# A Two-Helix Binder Against the Doc Toxin, Residue by Residue

Our target is the Doc toxin, also called death on curing protein, the toxin half of a bacterial toxin–antitoxin pair.

Target sequence: MPSIELHPDIYHEVSEAYRWYESKTTGLGEDFLNELESAFALIVELPDTWPVLSNSFRRYLLKRFPYGIIYKINKDQIFIVAVMHLSREPYYWRNRA

The starting design is an 83-residue minibinder, two long helices joined by a flexible, acidic loop.

Starting design: QKKKTRSELIREAKLKLKILVAIYSQILIIAERMAASASGGGDDDYDEYDEEEEEEFIEQLEKNFEPLVNELVEIIEELKKLQ

Modelled complex:
């Protein structure tokens, strides 16, 4: 079973998203976290399934929220590079890998 | 050497079905983003650039779909053998 590792900047990205959604509607931040956790589980289960962006990086889109998970597979490890709001400049995360 | 039990096969079938639904959902999300960009996103050089990339993502998802269906069919056939 592959291990999952998150880039440190993701904790800030997720925390900011959580607080923003929670400030709009009580419980919406929890909905965001729940969908994010479900997405991580799907990525871990079949990491090669989701589209390749460039060079080995892949993107998984959340359904209810305009966010994508950017990750790569390195041997038996899944490295989550970004939890990216889709309005942000593409590839802002490329220095994290 | 252990053979898969009926409950293990059912669990595997449920997981593969969940992933097939997720692949379909990813395709729909991308298609809706493309439709929204075309109809209301305004101005507009970016629509063409994004569209080619998003079409490629759909193609990748479609290529992954058939092998998973085949795996699910194999699990179902194995379940039939167990009664």
């Amino acid at each position: 079973m592959p291990s999952i590792e998150l880039h440190p900047d993701i904790y800030h990205e997720v925390s900011e998203a959580y607080r923003w959604y929670e400030s709009k509607t009580t419980g919406l931040g929890e909905d965001f976290l729940n969908e994010l956790e479900s997405a991580f589980a799907l990525i871990v289960e079949l990491p090669d399934t989701w589209p390749v962006l460039s060079n080995s990086f892949r993107r998984y889109l959340l359904k209810r929220f305009p966010y994508g998970i950017i990750y790569k597979i390195n041997k038996d490890q899944i490295f989550i590079v970004a939890v990216m709001h889709l309005s942000r400049e593409p590839y802002y995360w490329r220095n994290r890998a | 050497q252990k053979k898969k039990t009926r409950s293990e096969l059912i669990r595997e079938a449920k997981l593969k079905l969940k992933i097939l639904v997720a692949i379909y959902s990813q395709i729909l999300i991308i298609a809706e983003r493309m439709a929204a960009s075309a109809s209301g996103g305004g101005d507009d050089d970016y629509d063409e650039y994004d569209e080619e990339e998003e079409e490629e993502f759909i193609e990748q998802l479609e290529k992954n779909f058939e092998p998973l269906v085949n795996e699910l069919v194999e699990i179902i056939e194995e379940l039939k053998k167990l009664q």

Everything here is computed: a model predicts the structures, and its own estimate of each interface, not a laboratory test, settles every verdict. Whether any of these designs really binds is unknown.

Let's look at how the start sits. The binder's first helix lays Ile19, Ala22 and Ile23 around the target's Trp50, while Gln26 hydrogen-bonds to the backbone of target Leu61. Ile29 and Ile30 cover that same leucine. On the second helix, binder Glu54 forms a salt bridge with target Arg59, and Phe57 rests on target Pro51, Leu53 and Arg59. Further along, Gln60 and Asn64 hydrogen-bond to the backbone of target Val52 and Thr49, and Leu61 sits against Trp50 and Pro51. Each candidate below is compared with the current lead, which at first is this design.

## 1. Tyrosine in place of Phe57

The first candidate puts tyrosine in place of Phe57, on the second helix. Predicted affinity falls, and the start remains the current lead. Phe57 touches target Pro51, Leu53 and Arg59; the model gives no reliable placement for the tyrosine. The likely problem is the added hydroxyl, a polar group arriving in a largely greasy contact.

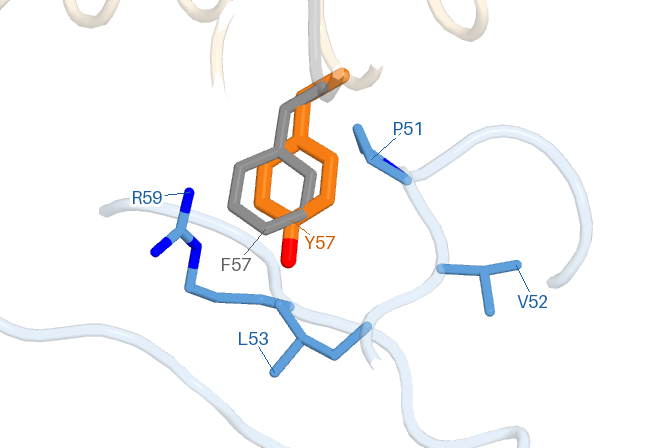
Close-up of tyrosine in place of Phe57, near target Pro51, Val52, Leu53 and Arg59; the old side chain is gray, the new one orange and the target blue. Throughout, dashed lines are the polar contacts of just the one model drawn; only those that persist from model to model count as bonds in the text.

## 2. Methionine in place of Gln60, glutamine in place of Leu61

These neighbours on the second helix change together, and the modelled interface deteriorates badly. The lead is unchanged. Gln60 had a hydrogen bond to the backbone of target Val52, and Leu61 had greasy contact with target Trp50 and Pro51. Methionine cannot replace that side-chain hydrogen bond, and glutamine is a polar substitute for leucine. Both probably hurt, but the pair can't be separated, and the new pose is too uncertain to read.

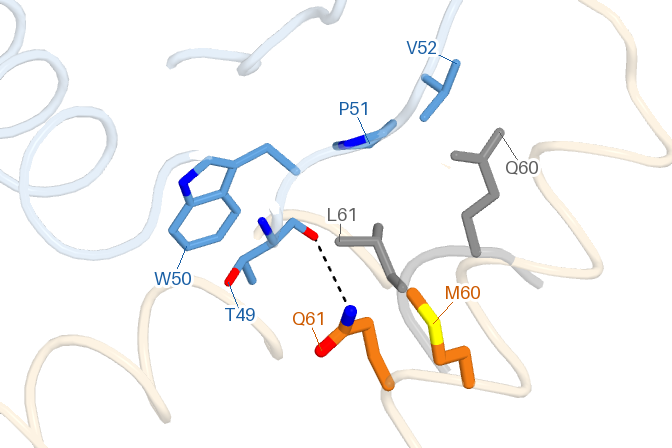
Close-up of methionine in place of Gln60 and glutamine in place of Leu61, near target Thr49, Trp50, Pro51 and Val52.

## 3. Isoleucine in place of Phe57, leucine in place of Gln60

Here both replacements are greasy, and the result is a large predicted loss. The lead stays put. Leucine at 60 cannot make glutamine's hydrogen bond to target Val52, which plausibly accounts for much of the damage. Isoleucine's share is unknown, since the model doesn't settle on a dependable arrangement.

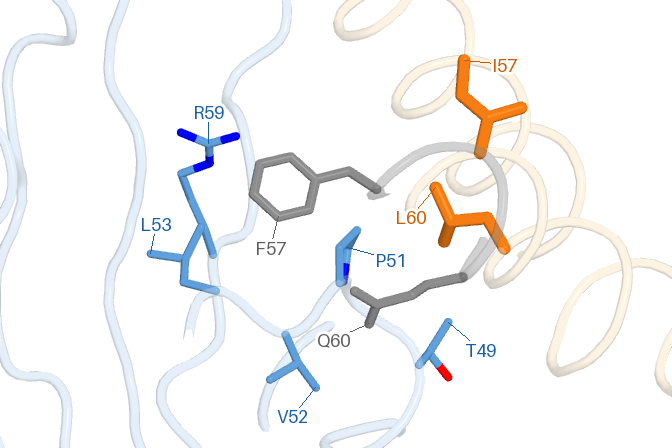
Close-up of isoleucine in place of Phe57 and leucine in place of Gln60, near target Thr49, Pro51, Val52, Leu53 and Arg59.

## 4. Isoleucine in place of Leu15, methionine in place of Glu71

This candidate changes one residue on each helix. Predicted affinity rises, so both replacements carry forward into a new current lead. Isoleucine keeps leucine's contact with target Glu45, while position 71 has no steady contact before or after. The visible gain is next door: binder Lys16 now forms a salt bridge with Glu45, a sensible pairing of opposite charges. Which replacement brings the benefit remains open.

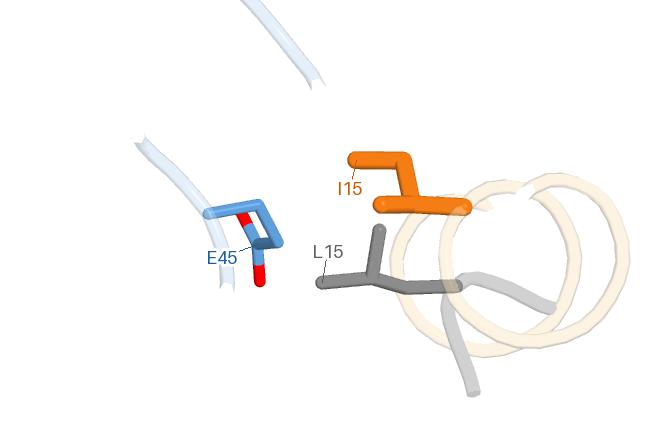
Close-up of isoleucine in place of Leu15, near target Glu45.

## 5. Arginine in place of Glu48, leucine in place of Phe57

One replacement is in the loop, the other on the second helix. Predicted affinity holds steady, and the lead stays. Arg48 settles against target Pro90, which Glu48 only grazed. Leu57 keeps Pro51 and Leu53 but gives up Arg59. Elsewhere, the Lys16 salt bridge disappears. The gains and losses may simply offset one another.

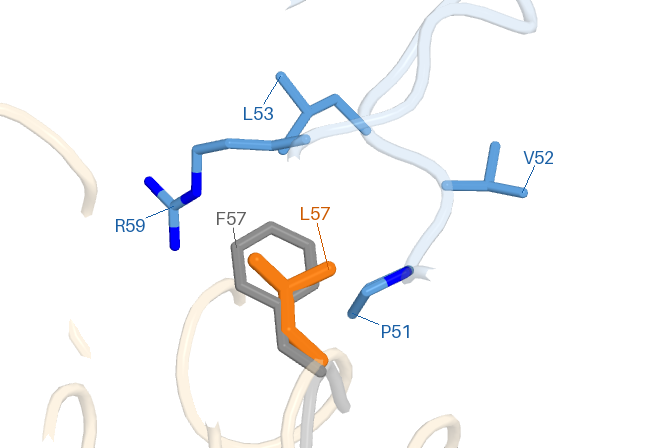
Close-up of leucine in place of Phe57, near target Pro51, Val52, Leu53 and Arg59.

## 6. Methionine in place of Ile30, isoleucine in place of Leu61

All the side chains involved are greasy, yet the modelled interface collapses, and the lead is kept. Ile30 covers target Leu61; binder Leu61 covers target Trp50 and Pro51. Polarity hardly changes, so side-chain shape is the likelier issue. Without a trustworthy pose, neither replacement can be singled out.

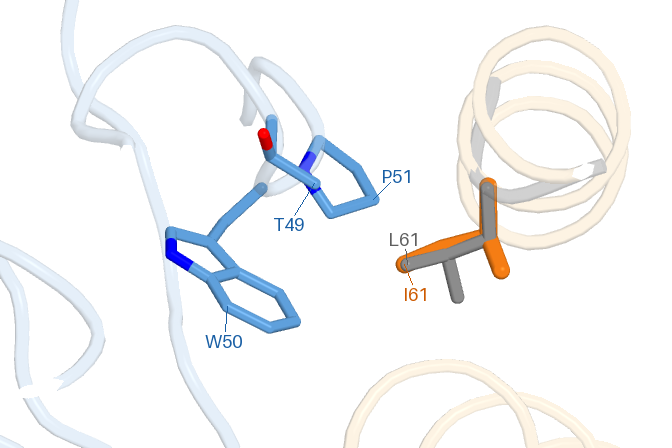
Close-up of isoleucine in place of Leu61, near target Thr49, Trp50 and Pro51.

## 7. Tyrosine in place of Glu53, methionine in place of Asn64

Both changes are on the second helix, and predicted affinity drops sharply. The lead holds. Tyr53 actually makes fuller contact with target Leu53 and Tyr91 than the glutamate did. Met64 still touches target Thr49 but loses asparagine's hydrogen bond to its backbone. That missing bond is a reasonable suspect, though the pair doesn't prove it.

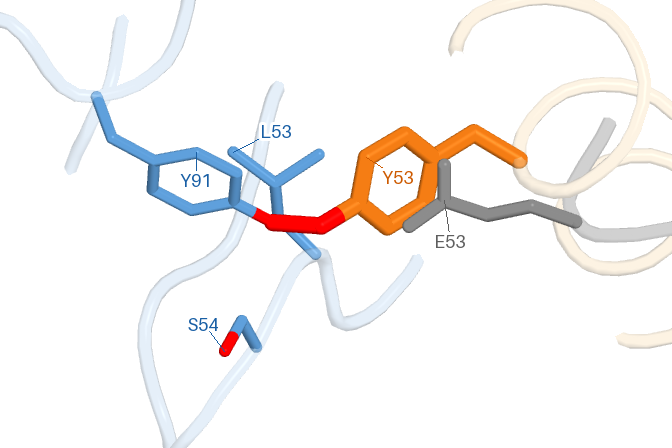
Close-up of tyrosine in place of Glu53, near target Leu53, Ser54 and Tyr91.

## 8. Tyrosine in place of Glu48, alanine in place of Phe57

The loop gains an aromatic ring while the second helix loses one. The outcome is a predicted gain, and both replacements join the current lead. Tyr48 spreads over target Arg88, Glu89 and Pro90, where Glu48 made only marginal contact. Ala57 retains just Pro51. The broad new loop contact may outweigh the trimmed helix contact, but the two effects aren't separated.

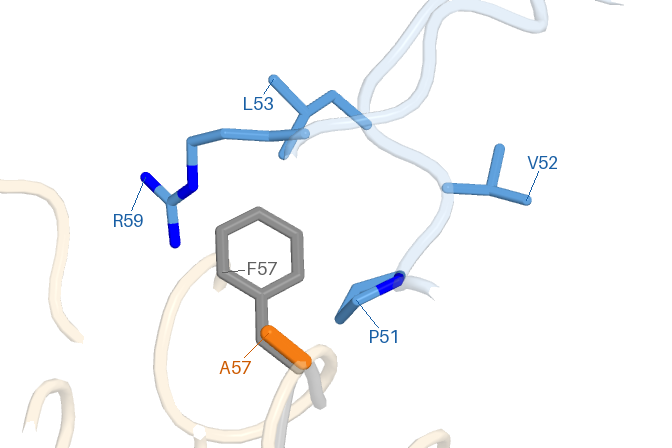
Close-up of alanine in place of Phe57, near target Pro51, Val52, Leu53 and Arg59.

## 9. Threonine in place of Lys18, threonine in place of Ala22

Two threonines enter the first helix, and predicted affinity barely moves. The lead is retained. Thr18 firms up a glancing contact with target Leu42. Thr22 keeps Trp50 and adds Leu42 and Tyr60, while binder Ile29 loses Lys63. More contacts, evidently, need not mean a better prediction.

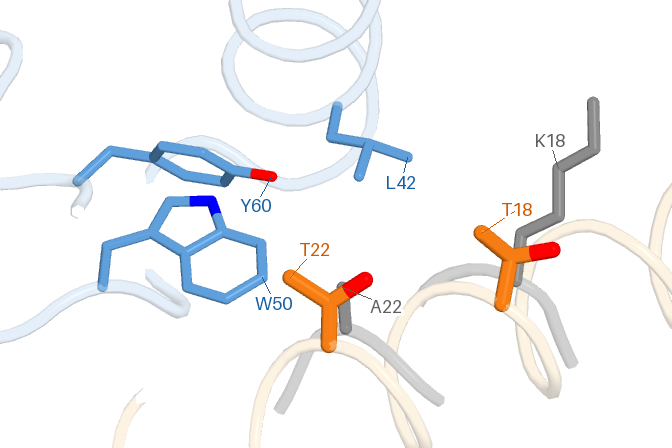
Close-up of threonine in place of Lys18 and Ala22, near target Leu42, Trp50 and Tyr60.

## 10. Glutamate in place of Ile23

This single replacement on the first helix brings a severe predicted loss, and the lead survives. Ile23 sits against target Thr49 and Trp50. Glu23 finds no lasting partner, and the whole binder shifts in the model. A negative charge is a poor substitute for a greasy side chain beside tryptophan, which probably explains the fall.

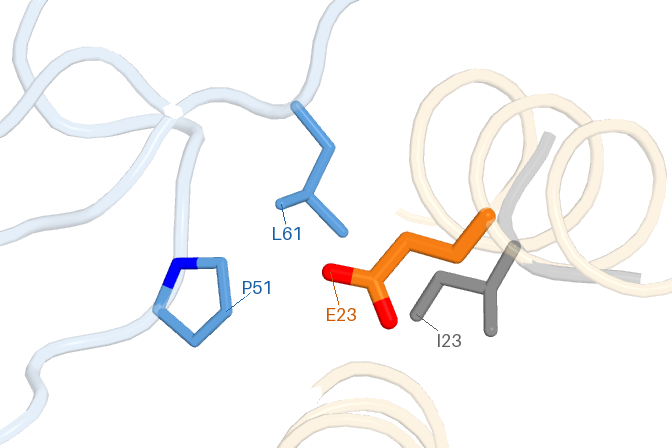
Close-up of glutamate in place of Ile23, with the old binder laid onto the new pose, near target Pro51 and Leu61.

## 11. Glutamate in place of Asp45

One acid replaces another in the loop, and the prediction is essentially unchanged. The lead stays. Asp45 only brushes target Ser87, and Glu45 makes no steady contact. With the charge preserved and so little contact at stake, a flat result is unsurprising.

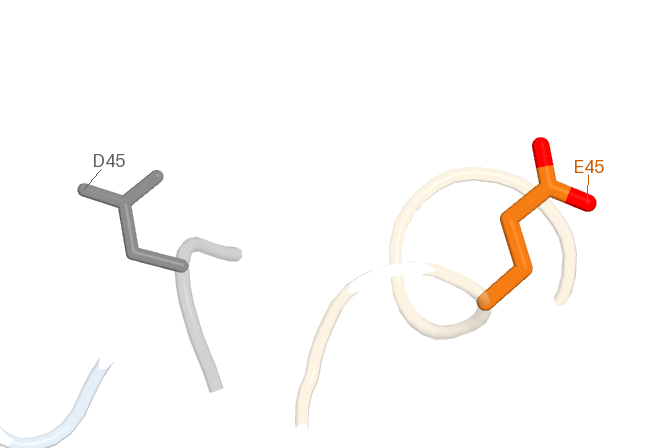
Close-up of glutamate in place of Asp45, with the old binder laid onto the new pose; no target residue is close enough to be drawn.

## 12. Phenylalanine in place of Tyr46, glutamine in place of Glu54

With one change in the loop and one on the second helix, the modelled interface worsens, leaving the lead in place. Phe46 merely skims target Leu86 and Ser87. Gln54, being uncharged, cannot keep Glu54's salt bridge with target Arg59. Binder Asp47 picks up a salt bridge to that arginine, apparently without full compensation. The lost charge is a likely cause, not an isolated one.

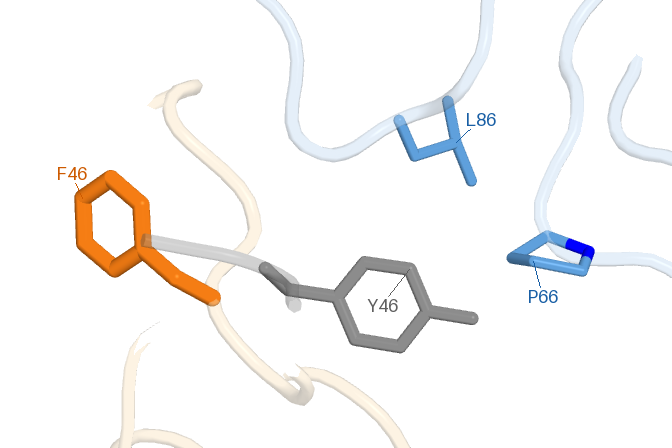
Close-up of phenylalanine in place of Tyr46, near target Pro66 and Leu86.

## 13. Threonine in place of Ala22

Now the threonine at 22 appears alone, and predicted affinity is again about level. The lead doesn't change. Thr22 touches target Leu42, Trp50 and Tyr60, where alanine touches only Trp50, and Ile29 again loses Lys63. The position seems to tolerate either small side chain.

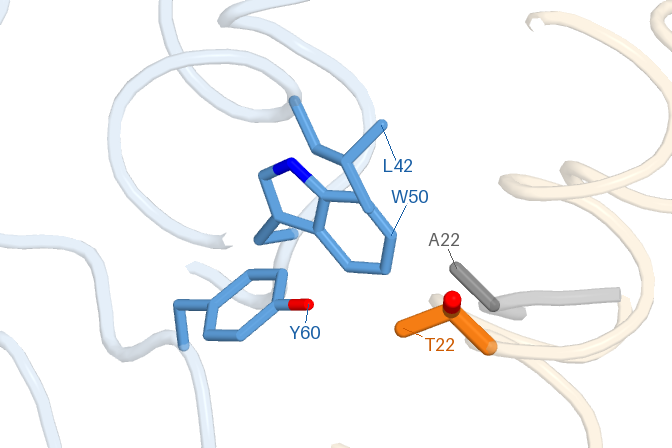
Close-up of threonine in place of Ala22, near target Leu42, Trp50 and Tyr60.

## 14. Glycine in place of Ile19

Glycine removes an entire side chain from the first helix, and predicted affinity rises. It becomes part of the current lead. Ile19 had rested on target Glu45, Leu46 and Trp50; Gly19 scarcely meets the surface. Meanwhile Ile15 reaches Leu46, Ala22 reaches Tyr60, and binder Leu61 regains Trp50. Removing bulk may let these neighbours settle closer, though the contacts don't fully explain the gain.

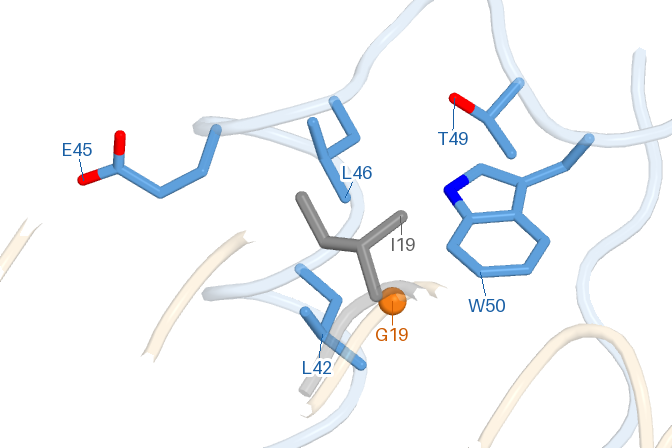
Close-up of glycine in place of Ile19, near target Leu42, Glu45, Leu46, Thr49 and Trp50.

## 15. Threonine in place of Ala22, glutamate in place of Asp45

Both replacements are familiar, now tried on the glycine-bearing lead. There is no meaningful predicted change, and that lead stands. Thr22 adds target Leu42 to the Trp50 and Tyr60 contacts alanine already has. Position 45 has no steady contact either way.

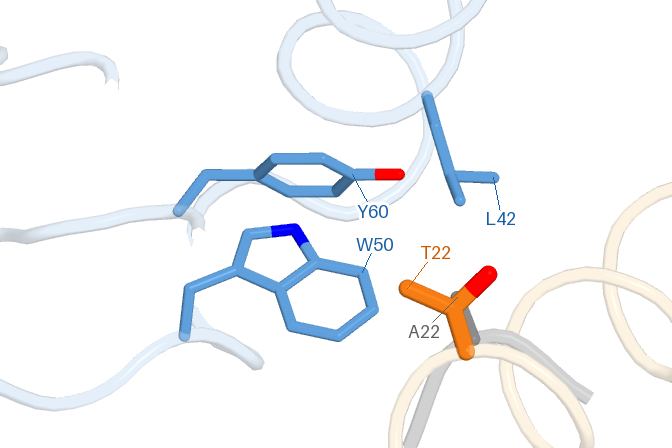
Close-up of threonine in place of Ala22, near target Leu42, Trp50 and Tyr60.

## 16. Threonine in place of Lys18, alanine in place of Lys80

Each helix gives up a lysine, and the prediction stays level, as does the lead. Thr18 again makes firmer contact with target Leu42, while position 80 touches nothing steadily before or after. Neither site appears to carry much of the interface.

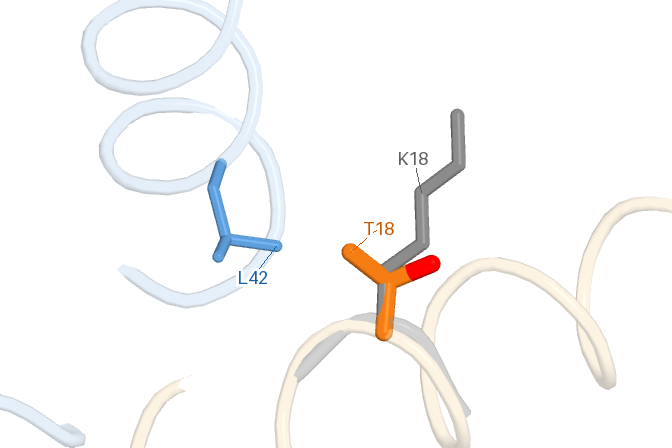
Close-up of threonine in place of Lys18, near target Leu42.

## 17. Asparagine in place of Gln60, histidine in place of Leu61

The Gln60–Leu61 pair changes again, and the modelled interface deteriorates severely. The lead remains. Asn60 is polar but shorter than glutamine; it keeps target Pro51 and loses both Val52 contact and the backbone hydrogen bond. His61 still touches Trp50 and Pro51, but is more polar than leucine. The shorter reach at 60 is a plausible cause, with histidine's share unresolved.

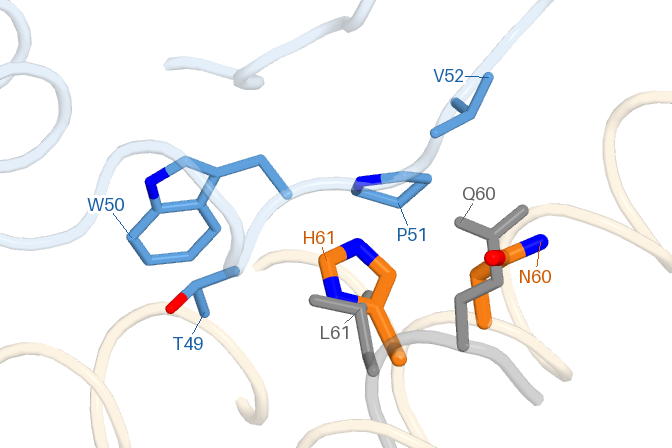
Close-up of asparagine in place of Gln60 and histidine in place of Leu61, near target Thr49, Trp50, Pro51 and Val52.

## 18. Proline in place of Glu54, tyrosine in place of Leu61

Two second-helix residues change, and predicted affinity plunges. The lead is untouched. Pro54 cannot form the salt bridge to target Arg59, and proline generally disrupts helices. Tyr61 keeps Pro51 but loses Trp50. The binder shifts, and Tyr48 gives up Glu89 and Pro90. Binder Glu51 takes over a salt bridge with Arg59, evidently not enough to rescue the prediction.

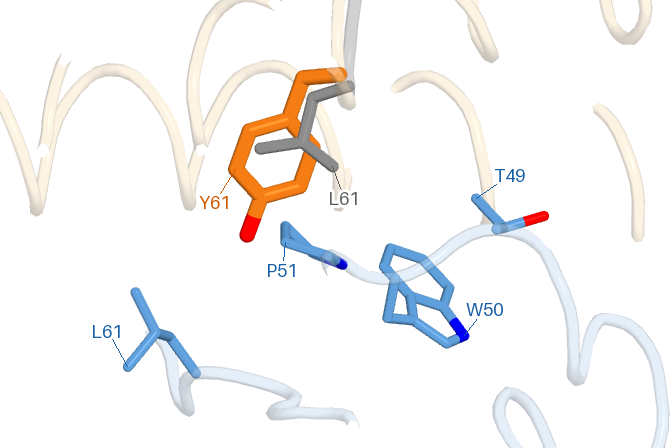
Close-up of tyrosine in place of Leu61, near target Thr49, Trp50, Pro51 and Leu61.

## The design that stands

The overall best is the lead from candidate 14. It carries Ile15, Gly19, Tyr48, Ala57 and Met71, and the model expects a large improvement over the start.

Final design: QKKKTRSELIREAKIKLKGLVAIYSQILIIAERMAASASGGGDDDYDYYDEEEEEEAIEQLEKNFEPLVNMLVEIIEELKKLQ

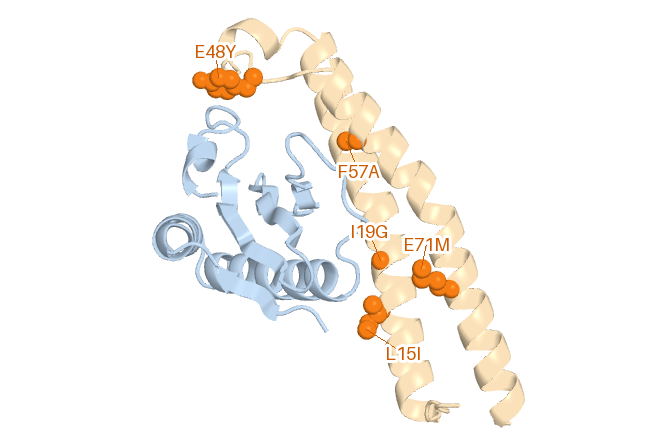
The whole final complex, with the target pale blue, the binder pale orange and the side chains that differ from the start shown as orange spheres.

## What this target wants from a binder

The predictions favor a greasy first-helix face against target Trp50 and Leu61. Ile23 is the clearest case: glutamate there, tested alone, is severely damaging. Ile30 is best left alone, though its only test came with a change at Leu61. Small residues suit position 22, and glycine at 19 is favored over isoleucine, so more bulk is not always better.

On the second helix, the predictions favor keeping Gln60, Leu61 and Asn64. Gln60 and Asn64 offer side-chain hydrogen bonds to the target's backbone, and Leu61 offers greasy contact with Trp50 and Pro51. Every replacement tried at these three positions came with a large loss, but always alongside another edit, so the individual costs remain uncertain. Glu54 fits the positive charge of target Arg59; both candidates lacking it fare worse, again in pairs.

Position 57 does not need a large ring. Alanine is acceptable alongside Tyr48, whereas tyrosine at 57 alone is unfavorable. In the loop, an aromatic residue at 48 looks promising against target Arg88, Glu89 and Pro90, although its benefit was never separated from alanine's.

What to avoid, then, is charge beside Trp50, the loss of side chains that hydrogen-bond to the target's backbone, and proline within the second helix, with the caution that proline was tested only in a pair. Positions 18, 45 and 80 look permissive for the few changes tried, and are unlikely places to find a large predicted gain.